# Side-chain swaps in a minibinder against Corynebacterium RNA polymerase

This site on Corynebacterium RNA polymerase poses a mixed chemical problem. Its helices expose leucine, alanine and tryptophan beside charged side chains, so a binder must cover nonpolar surface without stranding charges away from water. Every structure and effect reported here was computed rather than measured.

Target sequence, possibly a single domain: MEHVDFTQAYREHYPAVLAFLRRRVPAERAEDLAAETFARAWRNFETVKGPVLPWFYGVARNVMREYYRKESSTPELDTIDDHDSVGVDFSPNVDLSLDINRALLTLGTADREILTLHAWEGLSAAEIAATLNLSAVNARVRLHRARTRLAEALEKTS

Starting binder, 63 residues: SLRDRALAIEEAREQYRFLKRAVIELATADPDDEEAQRDYRDALLMLLGRGGDPNFLERYRAQ

Folding the sequences together gives this model.
């Protein structure tokens, strides 16, 4: 079995890990947390079995959670909305954006996390399982539950 | 022009309704239905203002 070289994996996946963090932390923190992520990944890279990028996301997630624990706060959707570059700025869509944000805020942090891993990072249930250290079956069940809860919340905004 | 703005608002509202309906309907799609899974992701991304594949909208609107 051939091990993936860390330098190659770092070069290939650094942009994706940075984007993951930029979506979830203040802009001025994202590069520092990415650096911490890859420092930890370097020290533990020998233990990687399976897909490298979902594993890097798992390390980044732990770094991010430690960051917010030190600040006694949790990631908020407002921060996420402020950080993303939306392709179109819809002034007519302000009311609609508030409805979507309200629906997302009714979800628990775990549900929002799994939905954003799927939507933003494009992870399959199996890749989410690797990132969150879950069984494949558990990841599928949790993703399904999160989708159902979002659907229920969206029904209430109509 | 004011007319152009009003048309854009109506289009955005109709698109929102389609995207919201798509996310609701596809929430329980078969996890092995790869097209449905891609359509769910695209609908959610577009609903959040984060991108998505606009070609999905043509298929879904046609129903």
């Amino acid at each position: 079995m051939e091990h993936v070289d860390f330098t190659q994996a770092y070069r290939e996946h650094y942009p994706a890990v940075l984007a993951f963090l930029r979506r979830r932390v203040p802009a001025e923190r994202a590069e520092d947390l990415a650096a911490e992520t890859f420092a930890r990944a370097w020290r533990n890279f020998e233990t990687v079995k399976g897909p490298v990028l979902p594993w890097f996301y798992g390390v980044a997630r732990n770094v991010m959670r430690e960051y917010y624990r030190k600040e006694s706060s949790t990631p908020e959707l407002d921060t996420i909305d402020d950080h993303d570059s939306v392709g179109v700025d819809f002034s007519p869509n302000v009311d609609l954006s508030l409805d979507i944000n309200r629906a997302l805020l009714t979800l628990g942090t775990a549900d929002r996390e799994i939905l954003t891993l799927h939507a933003w990072e494009g992870l399959s249930a199996a890749e989410i399982a690797a990132t969150l250290n879950l069984s494949a079956v558990n990841a599928r069940v949790r993703l399904h539950r999160a989708r159902t809860r979002l659907a229920e919340a969206l029904e209430k905004t109509s | 022009s004011l007319r152009d703005r009003a048309l854009a608002i109506e289009e955005a509202r109709e698109q929102y309704r389609f995207l919201k309906r798509a996310v609701i309907e596809l929430a329980t799609a078969d996890p092995d239905d790869e097209e449905a899974q891609r359509d769910y992701r695209d609908a959610l991304l577009m609903l959040l203002g984060r991108g998505g594949d606009p070609n999905f909208l043509e298929r879904y609107r046609a129903q």

Swaps always refer to binder residues, and each trial began from the best design so far.

## Helices 2 and 3

Trial 1 made L47K/R50N in helix 3. L47 had packed against target I100, while R50 lay against target W120 and formed a salt bridge with D84. Predicted affinity came out far behind that of the starting design, and no reliable pose emerged. Placing a charge against isoleucine was a plausible cause, although the two swaps were not separated.

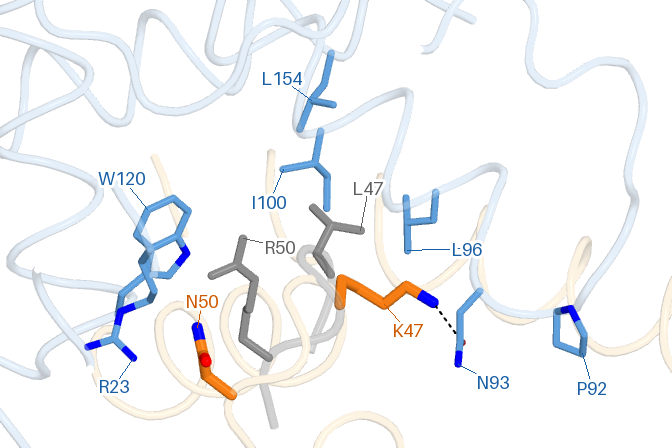
The L47K/R50N site with target I100, W120 and nearby residues, showing old side chains in gray, new ones in orange and target residues in blue. Here and below, any dashes link polar atoms that lie close in one sampled model; some don't hold up in repeat predictions, and the text doesn't count them.

Trial 2 combined K20R/L44F. K20, in helix 2, had touched target L154 and hydrogen-bonded to its backbone and to T157. L44, in helix 3, had rested on target A119. Predicted binding was on par with the starting design. R20 kept the backbone bond and added one to target S158, while F44 reached target L104, L115 and L150 as well. The pocket apparently had room for a ring, but the pair was not retained.

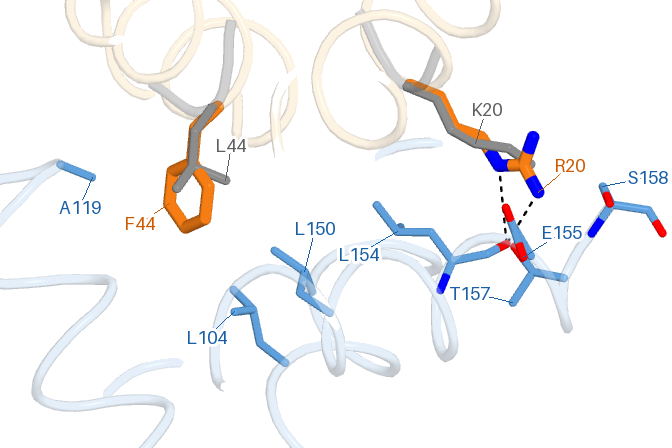
K20R/L44F with target L104, A119, L150, L154 and S158.

Trial 3, R41G, removed a helix 3 side chain that had hydrogen-bonded to the backbone of target H118 and A119 and packed against A119 and G122. Following this swap, the binder was predicted to bind less tightly. Glycine only grazed target H118 and A119, and binder R50 lost its salt bridge. The cost probably reflected the missing bonds and glycine's poor support for helices.

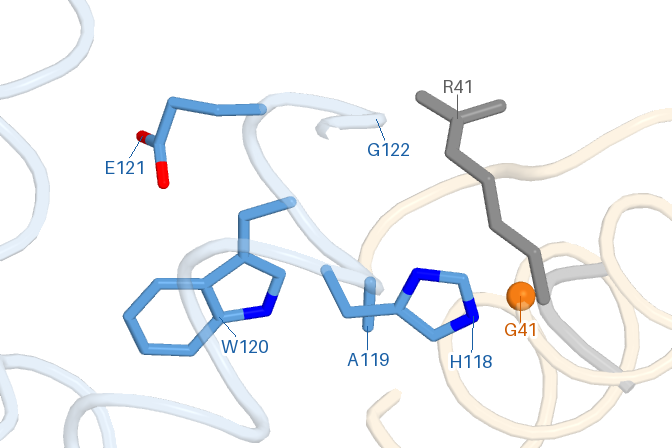
R41G beside target H118, A119 and G122.

Trial 4 made K20M/L45I, replacing the same lysine and a helix 3 leucine that had covered target A119 and W120. When the pair was modeled, the complex was greatly destabilized. The pose shifted, M20 touched target L154 without hydrogen bonding, and I45 reached only A119. Either the lost polar bonds or the lost tryptophan contact could have been responsible.

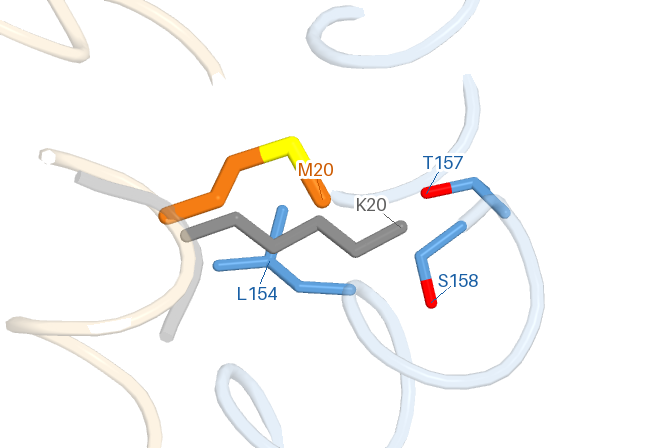
K20M with target L154, T157 and S158.

Trial 5, Y40L, replaced the helix 3 ring that had packed against target H118 and R147. With leucine in place, predicted binding was far weaker, and the binder could not be placed with confidence. A flat aromatic face suits histidine and arginine neighbors, and the shorter, branched leucine probably could not stand in for it.

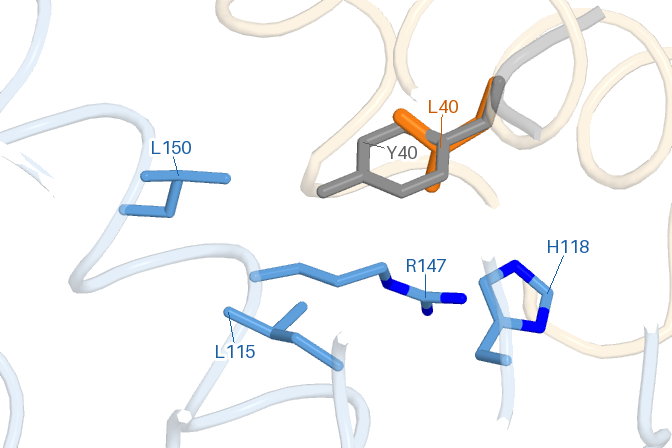
Y40L among target L115, H118, R147 and L150.

Trial 6 made Q37E/A62R. Q37, in helix 3, had hydrogen-bonded to target R147, and A62, in helix 4, had no steady contact. Predicted affinity came out even with the starting design, which was kept. E37 formed a salt bridge with target R147, R62 found no lasting partner, and binder R50 lost its salt bridge. The new charge pair may have offered little beyond the hydrogen bond it replaced.

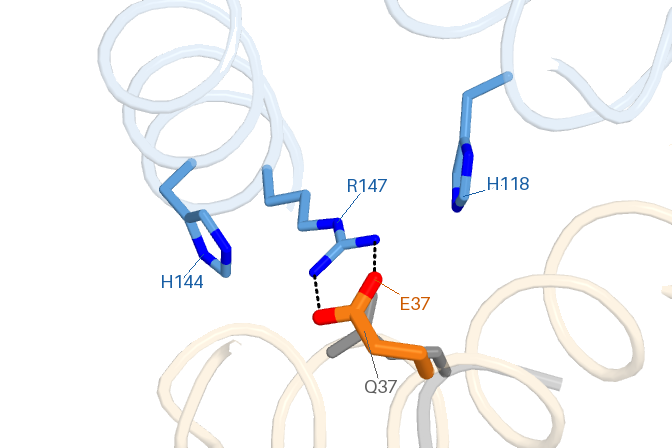
Q37E with target H118, H144 and R147.

Trial 7 made L47W/G49S in helix 3, where L47 had packed against target I100 and G49 had brushed V86. Predicted binding was worse than that of the starting design. W47 touched target I100, A103, L104, L150 and L154, while S49 made no steady contact. The pose shifted, however, and binder R41 left target G122. The bulky ring may have gained its contacts by displacing the helix, though the serine's share was unknown.

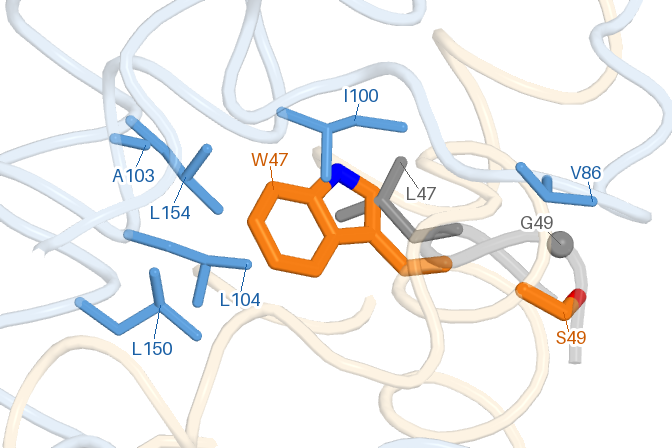
L47W/G49S with target V86, I100, L104, L150 and L154.

## The connecting loop and the edges of the interface

Trial 8 combined P31E/G51A. P31, in the loop between helices 2 and 3, had barely reached target R140, and G51, in helix 3, had no steady contact. The variant was predicted to bind more tightly and became the best design so far. E31 formed a salt bridge with target R140, and A51 lightly touched target S97, I100 and N101. In the shifted pose, binder R13 met target L96 and binder L44 met target L115, while R50 lost its salt bridge. Charge pairing, a steadier helix or both could have explained the gain.

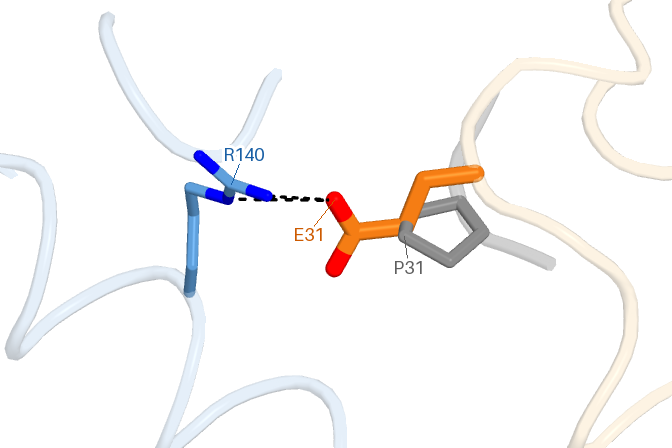
P31E next to target R140.

Trial 9 made I24L/R59H. I24, in helix 2, had packed against target A151, L154 and E155, whereas R59, in helix 4, had no lasting partner. In the model, the complex was destabilized relative to the best design so far. H59 reached target T109 in a shifted pose, but L24 lost target L154, as did binder L47, and K20 lost hydrogen bonds. Isoleucine's shape may have fitted this patch better, although its swap was not isolated.

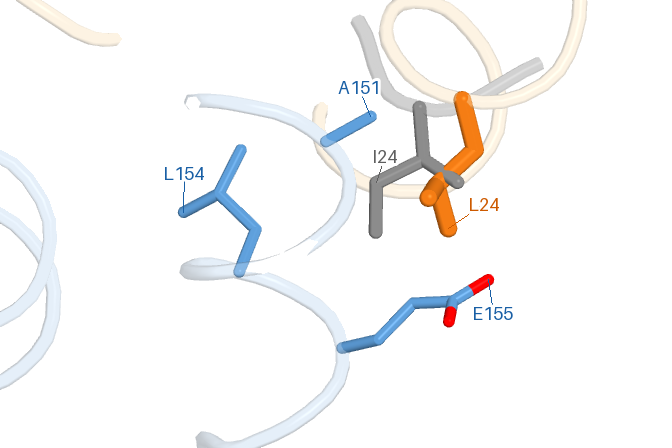
I24L with target A151, L154 and E155.

Trial 10, A51V, enlarged the alanine that had grazed target S97, I100 and N101. With valine in place, predicted binding was about the same, and alanine stayed. The pose moved and V51 made no steady contact, suggesting that slight extra bulk was tolerated but unproductive.

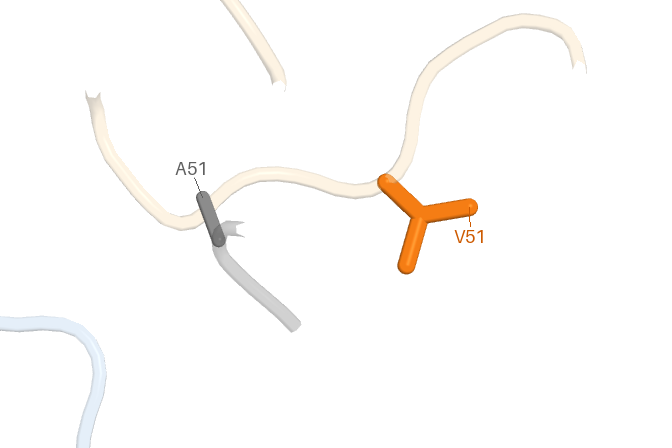
A51V, with the old binder laid onto the new pose and no target residue close enough to draw.

Trial 11 made R13E/G52R. R13, in helix 2, had packed against target L96, and G52, in helix 3, had skimmed target S97. Predicted affinity came out ahead of the best design so far, and both swaps were carried forward. E13 had no steady contact, but R52 lay against target W120 and hydrogen-bonded to the backbone of target R23. The pose shifted, bringing binder Y16 onto target D99 and I100 while K20 lost bonds to target T157 and S158. Arginine suits both aromatic faces and backbone carbonyls, though the gain belonged to the pair.

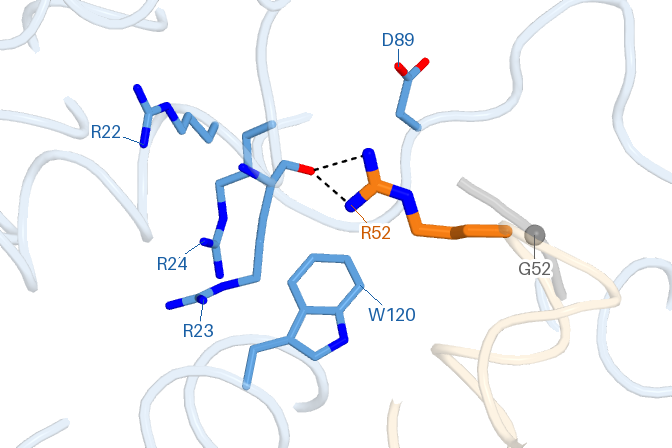
G52R with target R23, W120 and neighboring residues.

Trial 12, G49H, replaced a helix 3 glycine that had no steady target contact. Predicted binding was better than that of the best design so far, and the swap was kept. H49 made no steady contact either, but binder L57 gained target D95 and L98, and binder Y60 also reached L98. The effect was presumably indirect, perhaps through the positioning of helix 4.

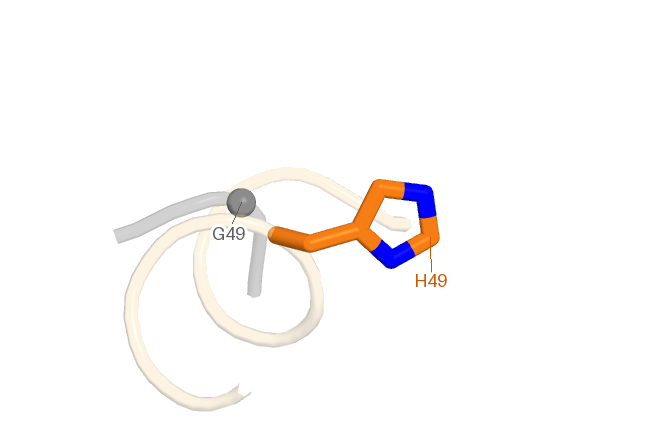
G49H, with no target residue close enough to draw.

## Helix 4 and the central helices

Trial 13 made A51L/R61H. A51 had lightly touched target L98, I100 and N101, and R61, in helix 4, had formed a salt bridge with target D95. The variant was predicted to bind less tightly than the best design so far. L51 reached target L104, but H61 had no steady partner, and the shifted pose took binder Y16 off target L98 and binder L57 off D95. Crowding, the lost charge pair or both may have contributed.

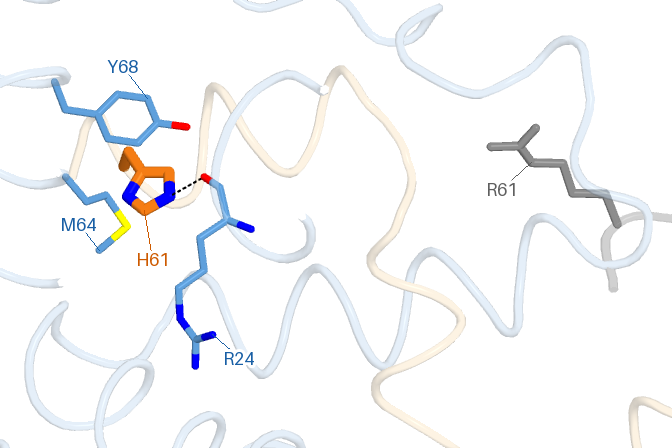
R61H, with the old binder laid onto the new pose, near target R24, M64 and Y68.

Trial 14, Q37G, removed the amide that had hydrogen-bonded to target R147. When it was modeled, the complex was destabilized. G37 only brushed target H118, and binder R61 lost its salt bridge. Together with the earlier tolerance of glutamate, this suggested a need for a hydrogen-bond acceptor, although glycine may also have loosened the helix.

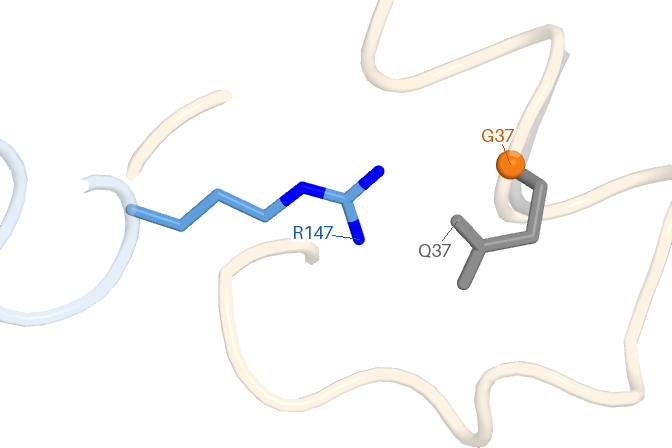
Q37G beside target R147.

Trial 15, A51W, put a large ring where alanine had grazed target L98, I100 and N101. With it in place, predicted binding was weaker than for the best design so far. W51 packed against target S97, I100, N101 and L104 and hydrogen-bonded to N101. Yet the pose shifted, and binder Y16 lost target L98 and its bonds to D99. As with leucine here, the bulk seemed to displace more useful contacts.

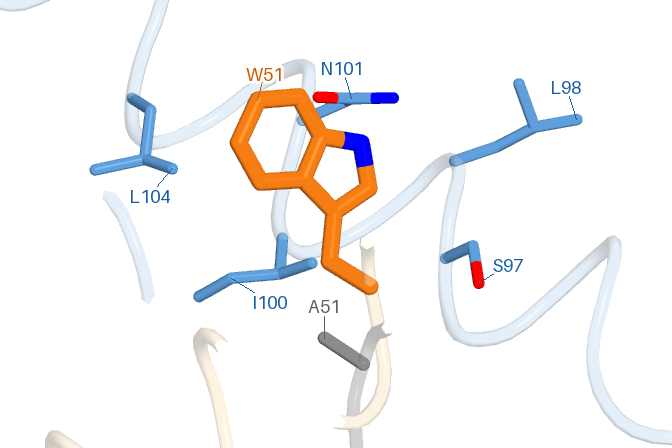
A51W with target S97, L98, I100, N101 and L104.

Trial 16 made K20L/L57I. K20 by then formed a salt bridge with target D99 and touched L154, while L57, in helix 4, packed against target D95 and L98. Predicted affinity came out even with the best design so far, and the pair was not retained. L20 packed against target D99 and L154, and I57 kept both partners. Binder Y16 loosened its hold on D99, perhaps offset by new helix 4 contacts from F56 and Y60. The charge at position 20 thus appeared dispensable in this pose.

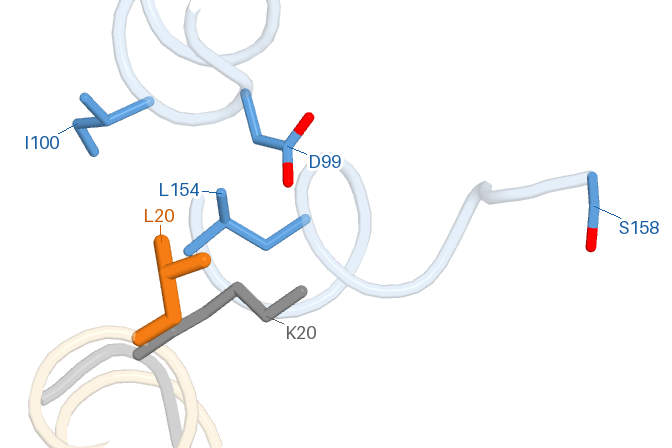
K20L with target D99, I100, L154 and S158.

## The resulting interface

The best design overall came from trial 12 and carried R13E/P31E/G49H/G51A/G52R. It was predicted to bind far better than the starting design, with a confidently modeled interface.

Final binder: SLRDRALAIEEAEEQYRFLKRAVIELATADEDDEEAQRDYRDALLMLLHRARDPNFLERYRAQ

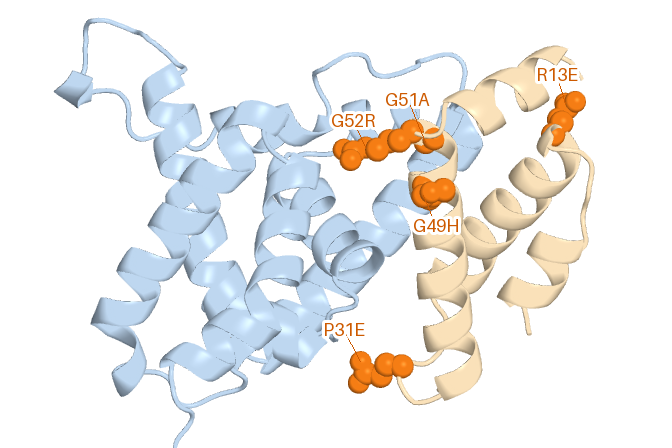
The whole final complex, with the target in pale blue, the binder in pale orange and side chains that differ from the start as orange spheres.

The predictions favored a nonpolar core, with binder V23 and I24 against target L154 and binder L44, L45, L47 and L48 covering target I100, L115, A119 and W120. Single swaps most directly supported an aromatic ring at binder position 40, against target H118 and R147, a long hydrogen-bond donor at 41, and an acceptor at 37 for target R147.

Around that core, the favored design paired binder E31 with target R140, R52 with target W120, and R61 with target D95, although none was tested alone. Binder Y16, L57 and Y60 gathered around target L98, and histidine at 49 helped without steady contact.

The predictions argued against glycine at 37 or 41, leucine at 40 and large side chains at 51. Less certainly, because the swaps were paired, they disfavored charge or bulk at 47 and altered branching at 24 or 45. Extra contacts from a larger side chain did not by themselves improve predicted binding.